Mutations in a minibinder against the ribonuclease P protein component

A phenylalanine on a surface helix marked the binding site on the ribonuclease P protein component from Phycisphaerae. It lay in a hydrophobic patch bordered by arginines and lysines, and the starting design, an 80-residue minibinder, met it with a leucine, a methionine and an isoleucine.

Target sequence: MLFSRKARLTSKDDFARMFSEGTRKKSGPLLVYRRENELDRARLGLSVPKRVGNAVVRNLIKRRCREAFRALQHDLPGLDIMVTVRFHSPLPMESYKKLIVDGISK

Starting binder sequence: QIEAMEKAFVKVLRSAKSDEAMFKGMQEVLRKYAGVEPTEEDPKDQEVEFIGPNDKVKEGSTAQRMIGLFLQPMADVMDQ

All structures and outcomes came from computation, and none was measured experimentally. Each variant was built on the running best and compared with it. Residues belong to the binder unless identified as the target's.

Variant 1. D45E, F50E and N54S were combined. D45 in helix 3 had touched target K50 and formed a salt bridge with target R58, F50 in strand 1 had rested against target R43, and loop residue N54 had no lasting contact. Predicted affinity was essentially unchanged, and the starting design remained the running best. E45 paired with target K50, while E50 only grazed target R43 and L44. New salt bridges from E47 to target R58 and K62 may have offset the lost packing.

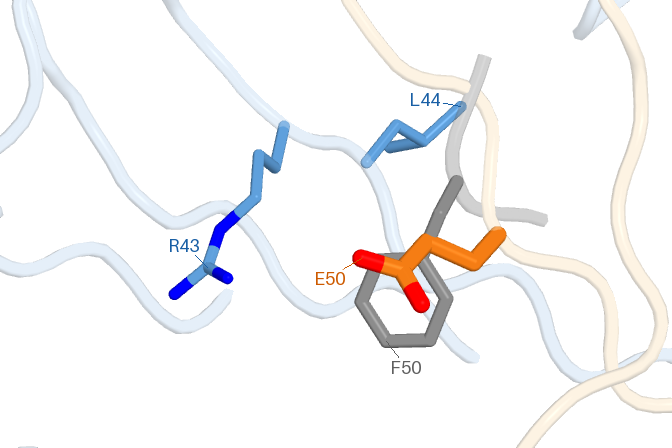
F50E beside target R43 and L44, with the old side chain gray, the new one orange and target residues blue. Only one of the repeated predictions is pictured each time, with dashes for its possible hydrogen bonds; the text follows the consensus of the predictions, so the two can differ.

Variant 2. E47D and F50L both altered strand 1, where E47 had brushed target L46 and F50 had lain against target R43. The variant was about level by the score and was not retained. D47 formed salt bridges with target R58 and K62, but D45 lost its own to target R58, suggesting that one acid largely replaced another. L50 made only glancing contacts.

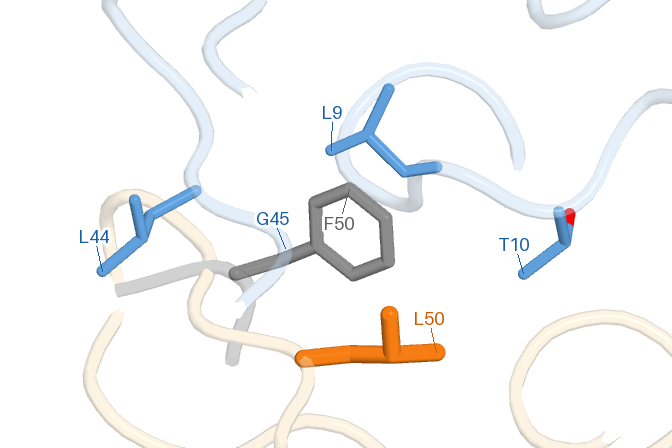
F50L with target L9, T10, L44 and G45.

Variant 3. A75D and D79Q moved a negative charge one turn along helix 4. A75 had lightly touched target T84, V85 and R86, and D79 had formed a salt bridge with target R86. The pair was expected to reduce affinity and was dropped. No reliable binding arrangement emerged. Loss of the salt bridge and placement of a carboxylate close to the target surface were both plausible causes.

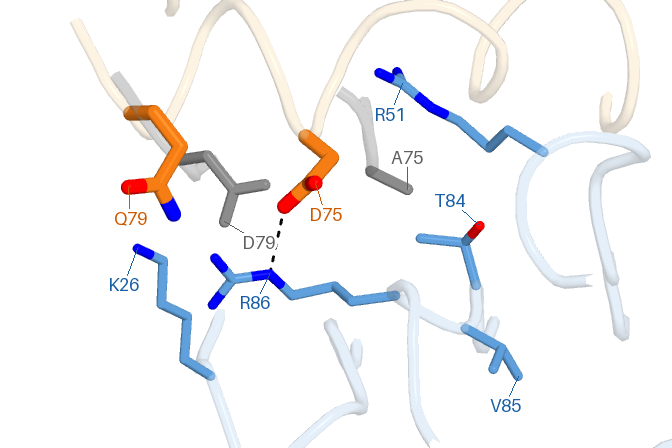
A75D and D79Q near target K26, T84, V85 and R86.

Variant 4. V10Y, A75D and D76Q were introduced together. V10 in helix 1 had contacted target F19 and S20, A75 had skimmed target T84 to R86, and D76 in helix 4 had paired with target R51. Predicted affinity fell, and the binder could not be placed with confidence. A75D was shared with variant 3 and thus suspect, although a bulky tyrosine or the lost salt bridge could also have contributed.

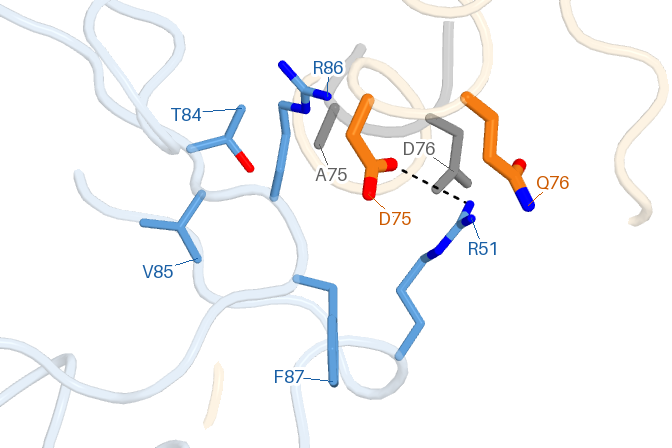
A75D and D76Q near target R51, T84, V85 and R86.

Variant 5. E6A in helix 1 accompanied L71N and M74G in helix 4. E6 had formed a salt bridge with target R24 and a hydrogen bond with target Y33. L71 had nestled among target Y33, S47, M82 and T84, and M74 had grazed target L31 and Y33. The variant was expected to be a far weaker binder and gave no dependable complex. The mutations probably removed polar and hydrophobic anchors at once, and glycine may also have loosened the helix.

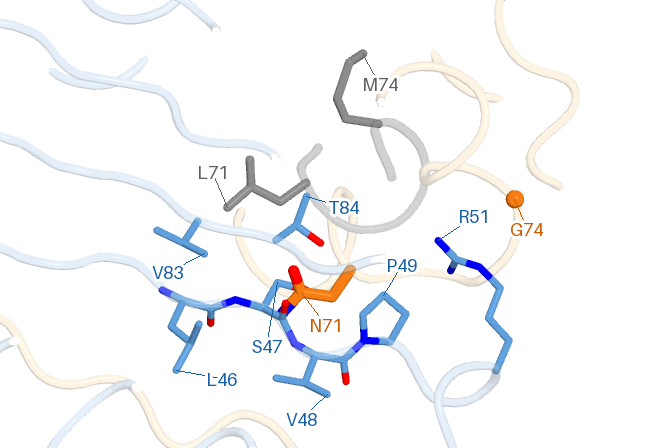
L71N and M74G, overlaid on the earlier pose, near target S47, P49 and T84.

Variant 6. The mutations were E41D, E47Q and L71I. E41 in helix 3 and E47 had only brushed target K50 and L46, respectively, whereas L71 had packed among target Y33, S47, M82 and T84. Predicted affinity held about steady, leaving the running best in place. D41 lay against target K50, Q47 made faint contacts, and I71 met target F19 and T84. Position 71 thus appeared to accept another aliphatic side chain of the same size.

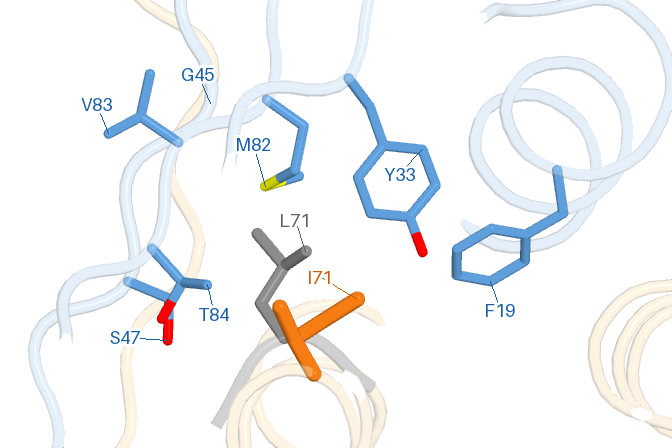
L71I among target F19, Y33, S47, M82 and T84.

Variant 7. V57W and K58R changed neighbours in strand 2, neither of which had touched the target consistently. Predicted affinity rose, and the variant became the running best. W57 packed against target F15, R43, D80 and M82, while binder R58 made no lasting contact. Elsewhere, I67 reached target F19, M74 reached target L31, and L13 gained a backbone hydrogen bond to target K12. Burial of the indole was one possible explanation, but the two mutations were not separated.

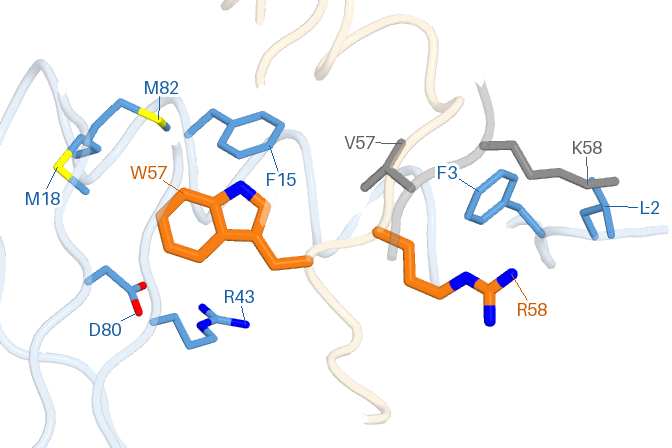
V57W and K58R with target F15, R43, D80 and M82.

Variant 8. V10A and W57V shortened two side chains. V10 had contacted target A16, F19 and S20, and W57 had covered target F15, R43, D80 and M82. The score showed little difference, and the variant was not kept. The binder shifted, leaving A10 against target A16 and V57 against target R66. E6 and L13 gained contact with target F19, and E47 paired with target K62, perhaps in compensation. The tryptophan seemed dispensable, which suggested that K58R had mattered in variant 7.

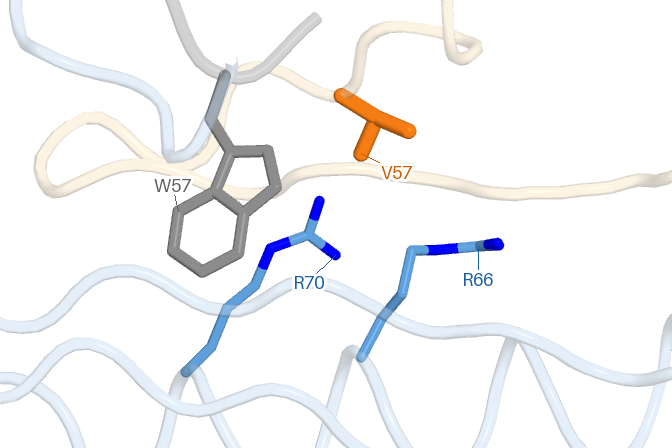
W57V with target R66 and R70.

Variant 9. M22F, W57V and L71P were made together. M22 in helix 2 had touched target K12, W57 had occupied the patch around target F15, and L71 had contacted target F19, Y33, S47, M82 and T84. Predicted affinity fell sharply, with no trustworthy placement of the binder. Because W57V had been tolerated in variant 8, disruption of helix 4 by proline was a likely cause, though M22F could not be excluded.

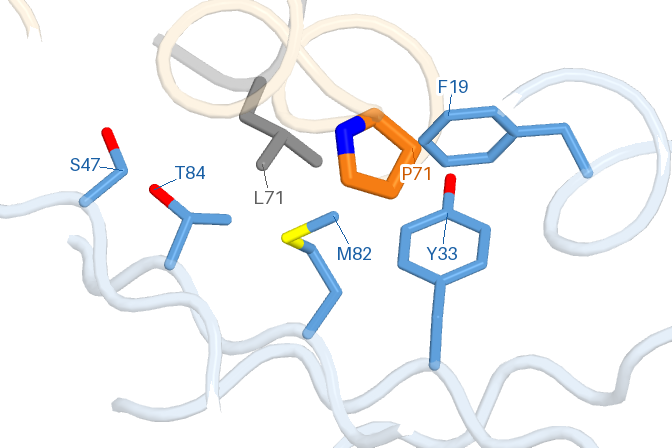
L71P, overlaid on the earlier pose, with target F19, Y33, M82 and T84.

Variant 10. W57V was combined with Q64D and P73V in helix 4. W57 had lain against target F15, R43, D80 and M82, Q64 had grazed target F15, and P73 had no persistent contact. The variant was expected to be a much stronger binder and became the running best. In a shifted pose, V57 met target R66, D64 brushed target T10 and F15, and V73 still lacked a steady partner. L13 gained packing against target K12 and F19, and D45 formed a main-chain hydrogen bond with target K50 in place of a salt bridge. The mutated residues' contacts hardly explained so large a gain. Removing proline may have regularized helix 4, and the added acid may have suited the basic target, but neither was tested alone.

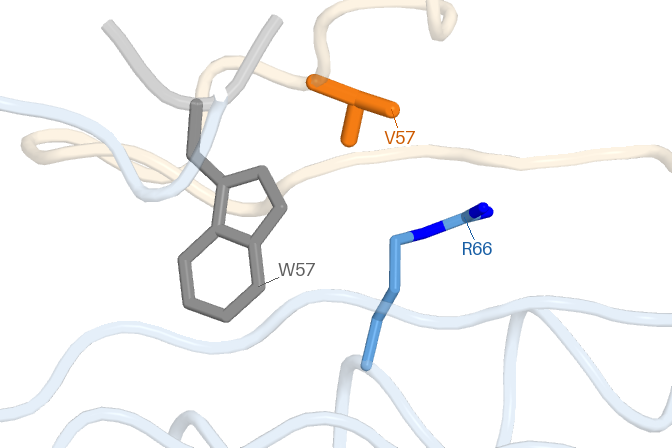
W57V beside target R66.

Variant 11. I2L and K7Q in helix 1 accompanied E47D. I2 had touched target R24, and K7 had no regular partner. E47 had formed a main-chain hydrogen bond with target V48 and salt bridges with target R58 and K62, also packing against that arginine. The variant was far inferior by the score. L2 still touched target R24, Q7 skimmed target F19 and S20, and D47 kept the hydrogen bond and both salt bridges. The contacts did not account for the size of the loss.

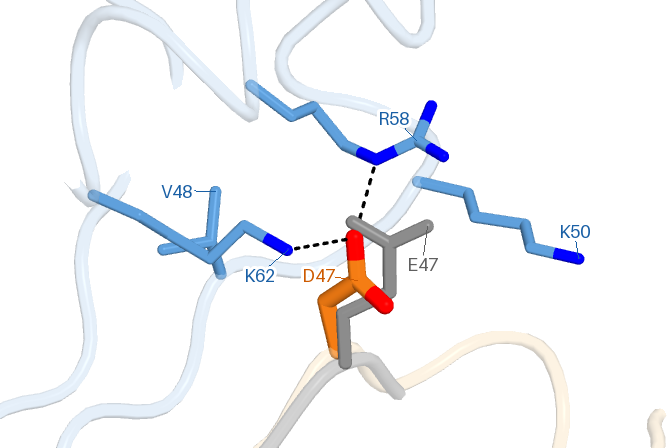
E47D with target V48, K50, R58 and K62.

Variant 12. K7Q and E47D were made with I2 left intact. K7 had lacked a stable contact, while E47 had engaged target V48, R58 and K62. Predicted affinity again fell steeply, so the loss did not require I2L. Q7 made no lasting contact, and D47 kept its polar interactions but no longer packed against target R58. Either remaining mutation could have been responsible.

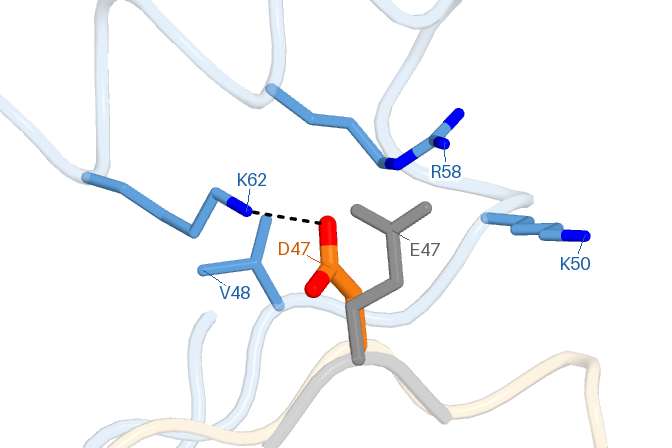
E47D beside target V48, K50, R58 and K62.

Variant 13. E47D was paired with D55G in strand 2. E47 had engaged target V48, R58 and K62, and D55 had formed a salt bridge with target R70. The mutations were expected to leave affinity about the same and were not carried forward. D47 retained its salt bridges, G55 made a backbone hydrogen bond to target R70, and Q46 and G52 gained hydrogen bonds to target S47 and Q73, respectively. Together with variant 2, this pointed to K7Q as the liability in variants 11 and 12, unless the accompanying mutations had masked a cost of E47D.

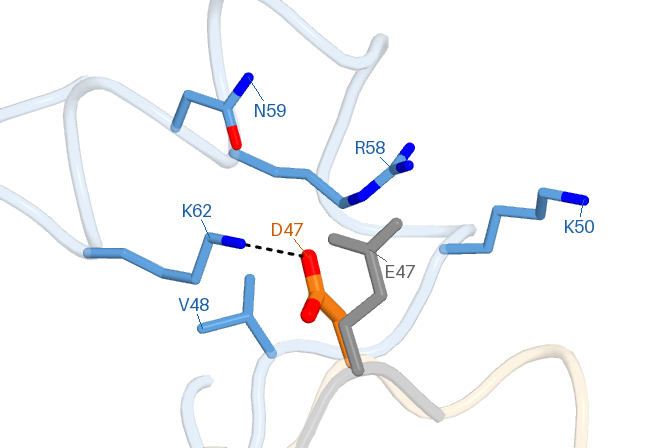
E47D with target V48, R58, N59 and K62.

Variant 14. L13A and E49D shortened residues in helix 1 and strand 1. L13 had packed among target K12, F15, A16 and F19. E49 had paired its backbone with target L46, lain along target L46 and K62, and formed a salt bridge with target R66. The pair was expected to reduce affinity greatly, and no reliable complex was obtained. Alanine probably left the hydrophobic patch underfilled, and aspartate may have lacked the reach of glutamate, but their contributions were unresolved.

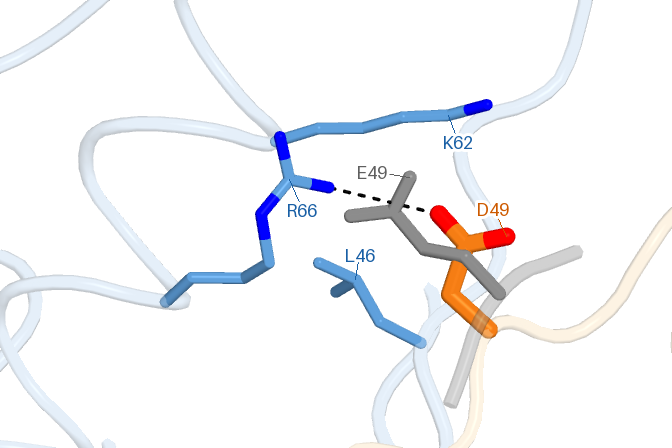
E49D with target L46, K62 and R66.

Variant 15. R58K and V73P restored two starting residues. Binder R58 had rested against target R8 despite their like charges, and V73 had no steady contact. The variant was far inferior by the score and could not be positioned with confidence. It differed from the start only by Q64D, so that mutation alone appeared insufficient for the earlier gains. Proline may have distorted helix 4, lysine may have packed less well than the flat guanidinium group of arginine, or both.

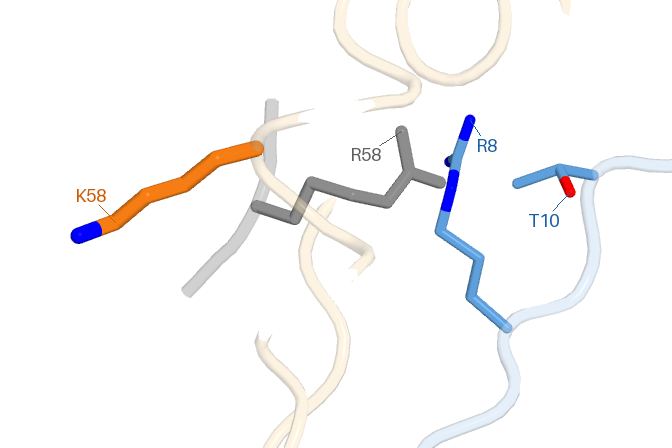
R58K near target R8 and T10.

Variant 16. I67Q, A75Y and D79E all lay in helix 4. I67 had contacted target F15 and F19, A75 had touched target L31 and R86, and D79 had formed salt bridges with target K26 and R86. The variant was expected to be a weaker binder. Y75 packed broadly and hydrogen-bonded to the backbone of target G28 and P29, but Q67 lost target F19 and E79 lost the salt bridge to target R86. These losses may have outweighed any benefit from the tyrosine.

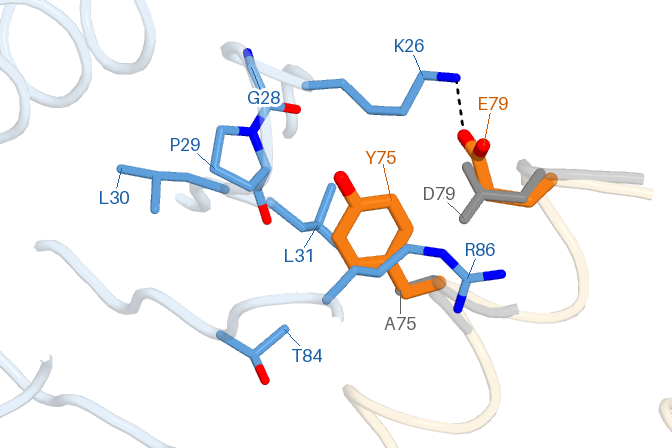
A75Y and D79E with target K26, G28, P29, L31 and R86.

Variant 17. M22F and E49N were combined. M22 had touched target K12, and E49 had engaged target L46, K62 and R66. Predicted affinity fell markedly. F22 made no lasting contact, and N49 merely grazed target R66, without the salt bridge or backbone pairing. A need for glutamate at position 49 would fit variant 14, although a cost of M22F would equally fit variant 9.

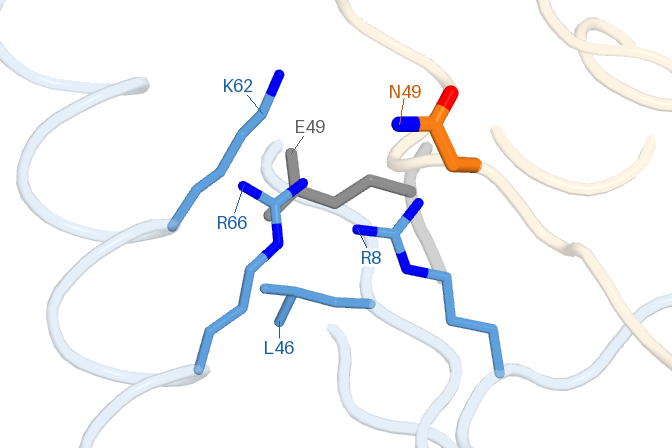
E49N with target R8, L46, K62 and R66.

The best design overall was variant 10, which carried K58R, Q64D and P73V relative to the start. Its interface was modelled with confidence, and it was expected to be a far stronger binder than the starting design.

Final binder sequence: QIEAMEKAFVKVLRSAKSDEAMFKGMQEVLRKYAGVEPTEEDPKDQEVEFIGPNDKVREGSTADRMIGLFLQVMADVMDQ

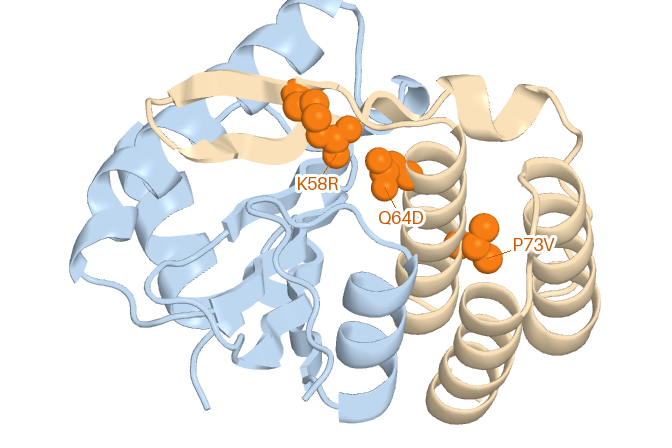
The final complex, with the target pale blue, the binder pale orange and the side chains changed by K58R, Q64D and P73V as orange spheres.

The predictions favored a binder that covered target F15, F19, Y33 and M82 with hydrophobic side chains, notably L13, I67 and leucine or isoleucine at position 71. Strand 1 paired with the target backbone through E47, E49 and I51. Acids complemented the basic rim, with E6 facing target R24, an acid at position 47 facing target R58 and K62, E49 facing target R66, D76 facing target R51, and D79 facing target K26 and R86. Arginine at position 58 with valine in place of proline at 73 was also favored, whereas position 57 did not need a large side chain.

Mostly on the evidence of combined mutations, the predictions disfavored small or polar replacements at 13, 67 and 71, proline within helix 4, shorter side chains at 49, aspartate at 75, and possibly K7Q and M22F. Additional contacts did not reliably raise predicted affinity, and the largest gain came with mutations that themselves touched the target little.